Designing a minibinder against a DUF559 domain-containing protein

This site on a DUF559 domain-containing protein poses a mixed chemical problem. A few nonpolar side chains lie on its strands among arginines, lysines and glutamates, so a binder has to cover greasy surface while accommodating charges of both signs.

The target sequence is: MRGKNEPKIAKARELRKVENDAEEKLWHELRGRRLNGHKFVRQLPIGPYFADFACREANLVVEVDGSQHAGRSHDRYRDETMNANGWSILRVWHADVLTSRTNVLDTITAALDGRLDRKMIGVDVKFLPSDTSEQR

The starting minibinder, 72 residues long, is: MEEYTAEELEERMAALRKAKIPLYDYLYKNLPPEDSRRNTPEDRRIREAIYDIDEALDDLYLEAERQLDALQ

Co-folded model of the target and the binder:
Amino acid sequence: MRGKNEPKIAKARELRKVENDAEEKLWHELRGRRLNGHKFVRQLPIGPYFADFACREANLVVEVDGSQHAGRSHDRYRDETMNANGWSILRVWHADVLTSRTNVLDTITAALDGRLDRKMIGVDVKFLPSDTSEQR
Amino acid sequence: MEEYTAEELEERMAALRKAKIPLYDYLYKNLPPEDSRRNTPEDRRIREAIYDIDEALDDLYLEAERQLDALQ
């Protein structure tokens, strides 16, 4: 079963496992209405995309961002599509989910409570409010 | 114990993801918004069944992914 790209495939698998672990750990905190009673679903279809986690009550998408997404125009189109469909987007870095999960949950809670009300771009977190969520 | 090729597992994973599309399409077209007073007890039961199916699709996807990882 030897492929010509086996080393690259093995590296890609390792990176997916780390990202999947972060997503699984965050889902454990969100499922079953565990975060203040809010209903989250995972892999919600929005246009041609599947959002990592979504709370329809708050029109909030939460995305676990891995370094594999760097520099792609696809991310801008993905963000624009979700914003156009009424979703605010909170992107959190996968390493913070693994090592600083309480801070990630506090940030998600702030977004759910409407305490993040403008575009925010930081090193480890991005918040992109929906255009239709203006001043609600 | 079932033995699947990597290709079969990848195809299963893709199918399980795509199954979410008609599930949420049904929910959005046929049920009131979750917080609406228009929800009947039957609407709530159907919504919860949809959510249970959605979670099962995710569980099956993750199981297929674990099997794929074990092959590679």
């Amino acid at each position: 079963m030897r492929g010509k790209n086996e080393p690259k495939i093995a590296k890609a698998r390792e990176l997916r496992k780390v990202e999947n672990d972060a997503e699984e750990k965050l889902w454990h905190e969100l499922r079953g209405r565990r975060l203040n009673g809010h209903k989250f679903v995972r892999q919600l279809p929005i246009g041609p995309y599947f959002a990592d986690f979504a709370c329809r009550e708050a029109n909030l998408v939460v995305e676990v961002d891995g370094s594999q997404h760097a520099g792609r125009s696809h991310d801008r189109y993905r963000d624009e599509t979700m914003n156009a469909n009424g979703w605010s987007i909170l992107r959190v870095w996968h390493a913070d989910v693994l090592t600083s999960r309480t801070n990630v949950l506090d940030t998600i809670t702030a977004a759910l409570d409407g305490r993040l009300d403008r575009k925010m771009i930081g090193v480890d977190v991005k918040f992109l409010p929906s255009d239709t969520s203006e001043q609600r | 114990m079932e033995e699947y090729t990597a290709e079969e597992l990848e195809e299963r994973m893709a199918a399980l993801r795509k199954a979410k599309i008609p599930l949420y399409d049904y929910l959005y077209k046929n049920l009131p918004p979750e917080d609406s007073r228009r929800n009947t007890p039957e609407d709530r039961r159907i919504r919860e069944a949809i959510y249970d199916i959605d979670e099962a699709l995710d569980d099956l996807y993750l199981e297929a992914e674990r099997q794929l990882d074990a092959l590679q």

All structures and binding effects here come from computation, and none has been measured.

At the start, the binder's first helix lies against the target's strands, around P45 and F50. Its second helix runs from target K39 and V41 toward target N20 and R13. Below, residues belong to the binder unless labelled as the target's.

Trial 1 makes R17K+Y24F+L62M+D69Q, and predicted affinity rises sharply. On the first helix, K17 gives up a hydrogen bond to target Q43 but reaches target F50, while F24 keeps tyrosine's contacts with target V41, L44 and P45. On the second, M62 rests against target E24, which leucine only grazed, and Q69 stays peripheral. Closer packing may be responsible, though no single change can be credited. All four are kept.

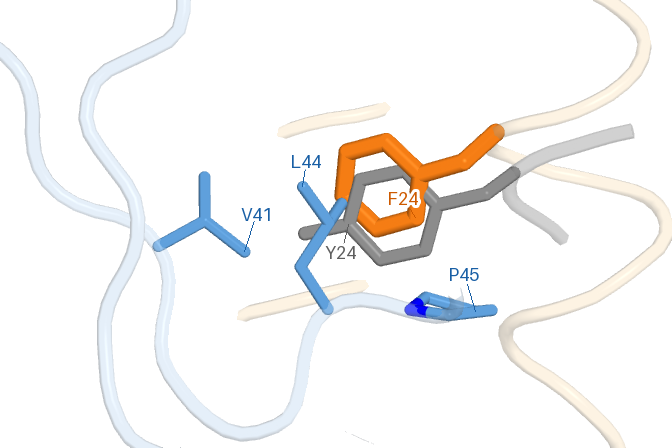
Y24F beside target V41, L44 and P45, with the old side chain gray, the new one orange and the target's residues blue. In every panel, a dashed line is a polar contact in that particular model; some don't hold up in repeat predictions, and the text doesn't count them.

Trial 2, D58S+E65R, gives a much poorer predicted binder. D58 had brushed target W27 and R42, and E65 had hydrogen-bonded to target N20 while sitting near the like charge of target E24. The variant cannot be placed reliably, so contacts do not explain the loss.

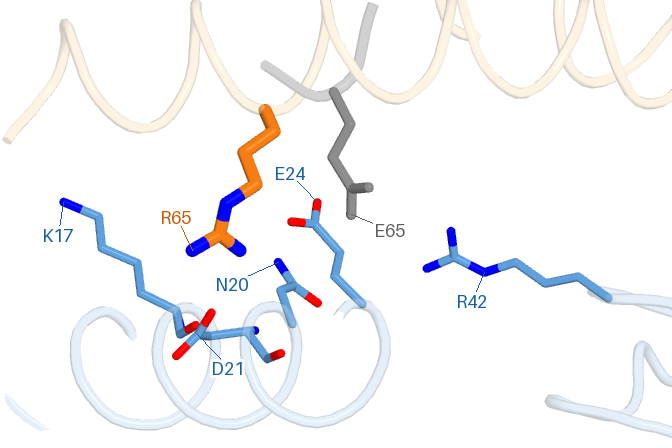
E65R near target N20, E24 and R42.

With K17R+K20G+L27M+Y28R in trial 3, predicted affinity falls steeply, and no dependable pose emerges. Glycine cannot make K20's hydrogen bond to the backbone of target R42. L27 and Y28 both lay against target R56, so an arginine at 28 may also bring repulsion.

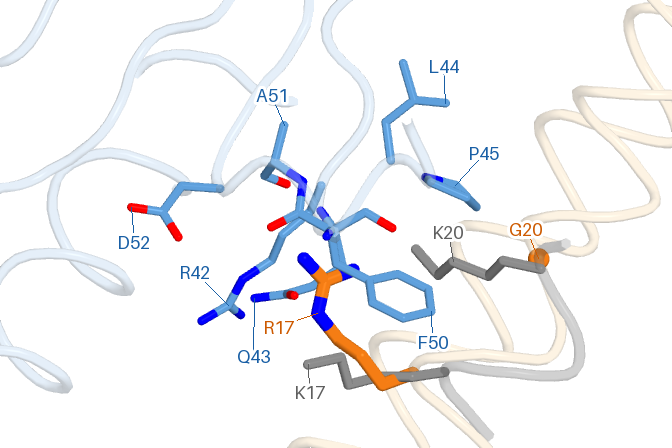
K17R and K20G near target R42, Q43, P45 and F50.

Trial 4 tries K17M+K20L+Y28D+E55R and is also a far poorer predicted binder. Its placement is uncertain, but leucine cannot supply K20's hydrogen bond, and E55R turns a salt-bridge partner of target R31 into a like charge. Either could be costly.

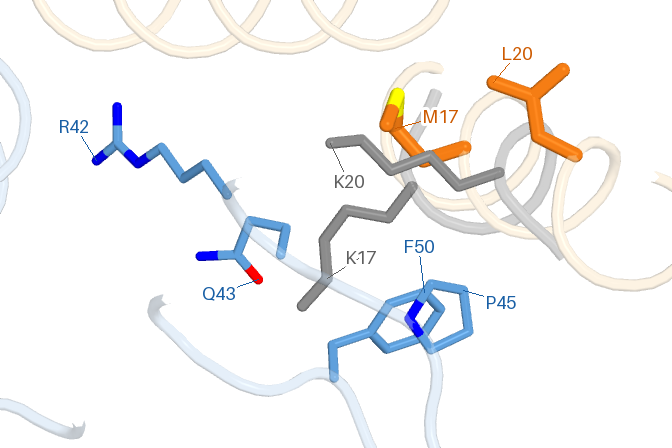
K20L and K17M beside target R42, Q43, P45 and F50.

In trial 5, R47Y+E65R, predicted affinity falls a long way. R47, on the second helix, had no consistent contact with the target, and the new side chains cannot be located with confidence. The cause is unclear.

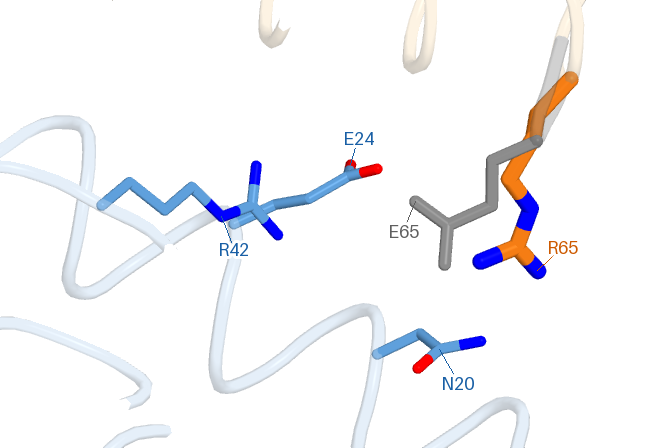
E65R with target N20, E24 and R42.

Trial 6 makes K18N+E65R, and predicted affinity rises. R65 keeps the hydrogen bond to target N20 and adds a salt bridge to target E23, although it lies near positive target R42. Q69 now meets target K17, while N18, like the lysine before it, only skims target F50. A cation plausibly suits this acidic spot, yet the same change appears in two large losses, so its value seems to depend on context. Both changes carry forward.

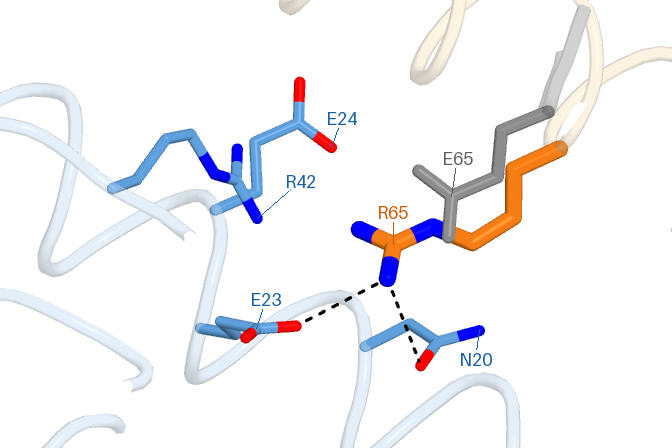
E65R among target N20, E23, E24 and R42.

Trial 7, F24N+D58S, yields a better predicted binder. N24 gives up the ring's contact with target V41, but lies against target L44 and P45 and hydrogen-bonds to target R56. S58 stays against target R42 and gains a hydrogen bond to target Q43. Elsewhere, E55 picks up target W27 and M62 picks up target Q43. Small polar groups appear to find useful partners here, and this becomes the best design so far.

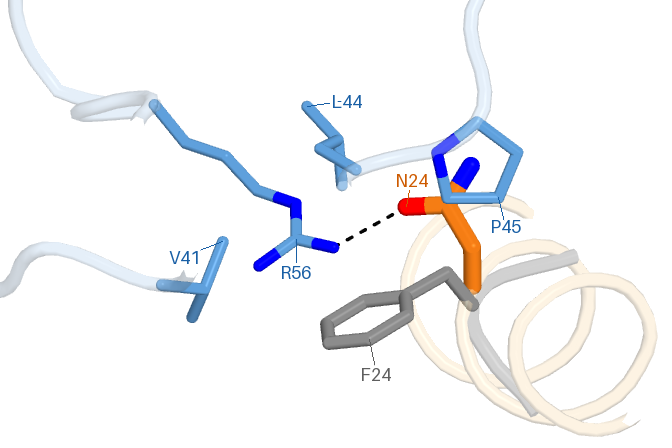
F24N with target V41, L44, P45 and R56.

Y51W+R65S, in trial 8, makes predicted affinity fall sharply. Tryptophan keeps tyrosine's contact with target K39 but loses target V41. Serine hardly reaches target N20 and forfeits the salt bridges that R65 by now makes with target E23 and E24. Both ends of the second helix probably lose grip.

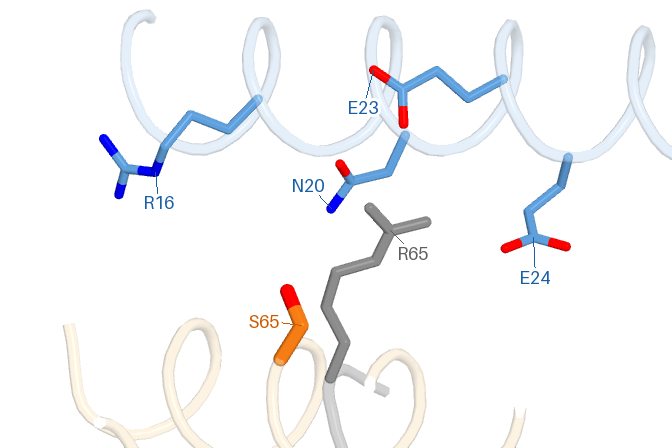
R65S near target R16, N20, E23 and E24.

Trial 9 introduces E34K+R65H, a much poorer predicted binder with no trustworthy pose. In the binder's loop, E34 had paired with target R33, which lysine would be expected to repel. Histidine, shorter than arginine and mostly neutral, is unlikely to replace the bridges to target E23 and E24.

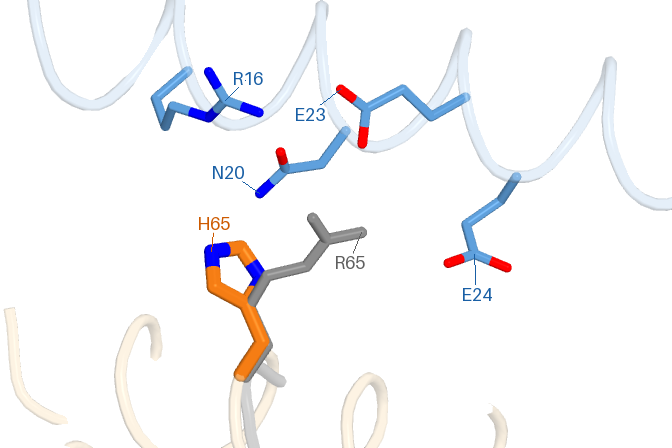
R65H near target R16, N20, E23 and E24.

In trial 10, K17I+K20H, predicted affinity falls heavily. K17 had leaned on target F50, and K20 had lain across target P45 while bonding to the backbone of target R42. The new arrangement is unresolved, but shorter, stiffer side chains may lack the necessary reach.

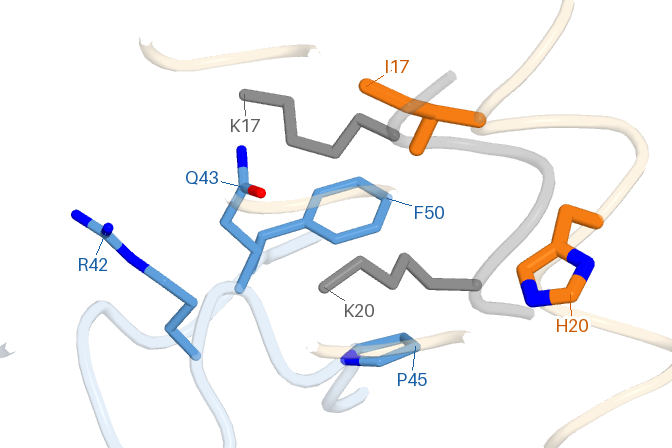
K17I and K20H with target R42, Q43, P45 and F50.

Trial 11 makes I21L+E55D, and the result is a far poorer predicted binder. Leucine still covers target P45 and F50, and aspartate still touches target W27, but the salt bridge moves from target R31 to target K39. S58 and M62 also lose interactions with target Q43. Even conservative changes, it seems, can shift a whole interface.

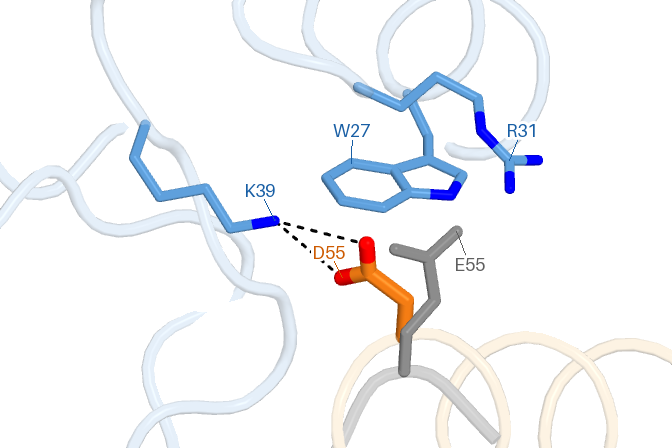
E55D among target W27, R31 and K39.

With K20M+I21L in trial 12, predicted affinity falls steeply and the binder's position becomes uncertain. Both original residues touched target P45. Methionine is long and flexible like lysine but lacks the amine that bonds to the backbone of target R42, a possible cause that cannot be separated from I21L.

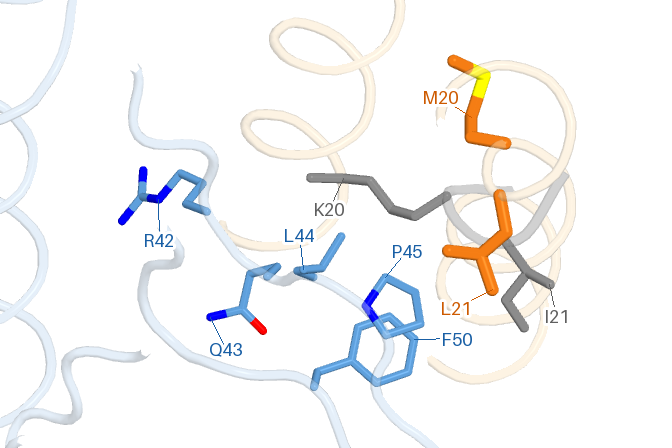
K20M and I21L beside target R42, P45 and F50.

Trial 13, E34H+M62E, produces a poorer predicted binder. H34 trades the salt bridge with target R33 for a hydrogen bond to the backbone of target E57. Where methionine lay against target R42 and Q43, E62 pairs with that arginine but also approaches target E24. This repulsion, with the loss of S58's hydrogen bond, may outweigh the gains.

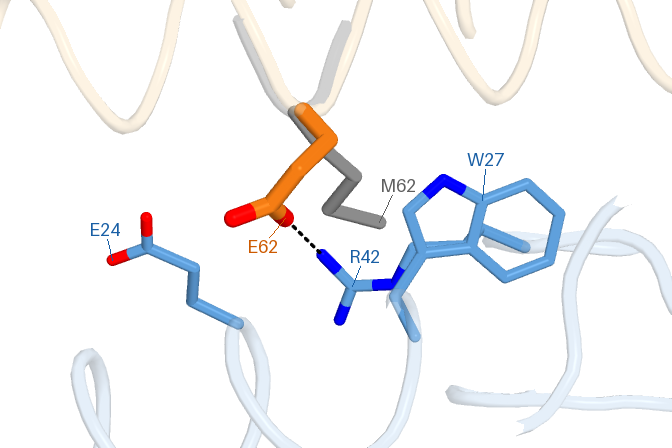
M62E with target E24, W27 and R42.

Trial 14 tests Y51L+S58M, and predicted affinity falls by a wide margin. L51 holds target K39 but loses target V41, as tryptophan did. M58 touches target R42 and Q43 without serine's hydrogen bond. E55 and Y61 lose contacts too, suggesting that the second helix sits less snugly.

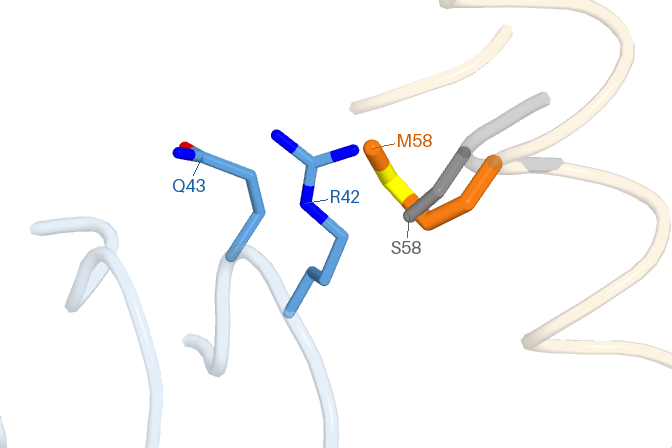
S58M beside target R42 and Q43.

For K17M+Q69W, trial 15, predicted affinity falls. M17 keeps target F50 and adds target Q43, while W69 leaves target K17 for target R16 and N20. Meanwhile K20 comes off target P45, and I21 off target F50. The added contacts may not repay this thinner cover of the nonpolar patch.

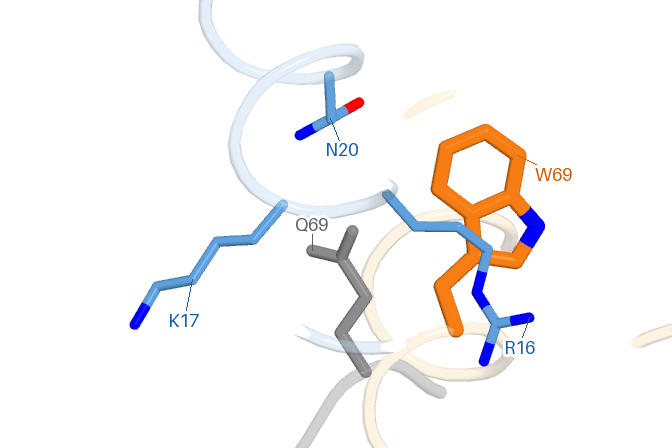
Q69W near target R16, K17 and N20.

Trial 16 combines N18M+Y51Q+S58W+M62Y into a much poorer predicted binder, which has no settled pose. Position 18 was marginal, but Y51 covered target K39 and V41. S58 and M62 both faced target R42 and Q43, where two large rings may well crowd the interface.

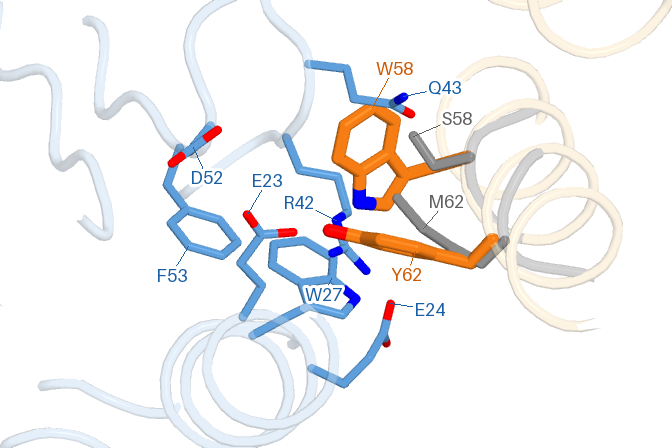
M62Y and S58W near target E24, W27, R42 and Q43.

In trial 17, S58H+Q72D, predicted affinity falls sharply. S58 had bonded to target Q43, and the terminal Q72 had rested on target R13. Histidine may be too bulky at 58, but without a reliable structure this is conjecture.

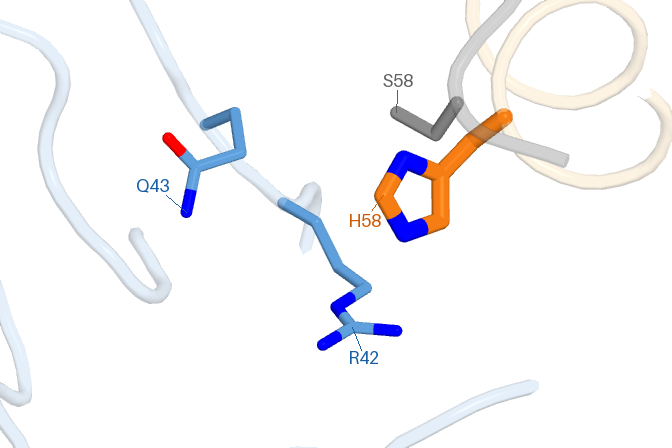
S58H with target R42 and Q43.

Trial 18 makes E34W+D54T, a far poorer predicted binder that cannot be confidently placed. D54 had only glancing contact with target V41 and R42, so losing E34's salt bridge to target R33 is the readier explanation, though an unproven one.

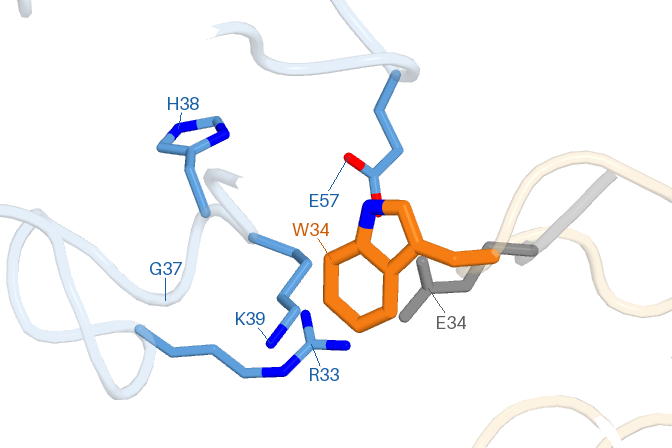
E34W near target R33, K39 and E57.

The best design overall comes from trial 7. It carries R17K+K18N+Y24N+D58S+L62M+E65R+D69Q and is a far better predicted binder than the start, with a confidently modelled interface.

Its sequence is: MEEYTAEELEERMAALKNAKIPLNDYLYKNLPPEDSRRNTPEDRRIREAIYDIDEALSDLYMEARRQLQALQ

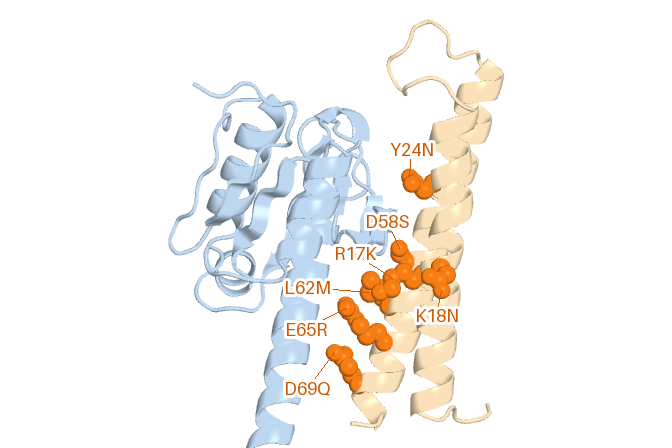
The whole final complex, with the target pale blue, the binder pale orange and side chains that differ from the start as orange spheres.

Every trial changes several residues, so the preferences at single positions are inferences. On the first helix, the predictions favor K17 and I21 covering target F50, lysine at 20 reaching across target P45 to the backbone of target R42, and asparagine at 24 bonding to target R56. In the loop, they favor glutamate at 34 opposite target R33.

On the second helix, they favor tyrosine at 51 across target K39 and V41, glutamate at 55 for target R31, a small hydroxyl at 58 for target Q43, and uncharged, flexible methionine at 62. With these neighbors, arginine at 65 suits target N20, E23 and E24. The predictions argue against removing the amine at 20, adding bulk at 58, placing an acid at 62, and shortening, neutralizing or reversing the charged side chains at 34, 55 and 65.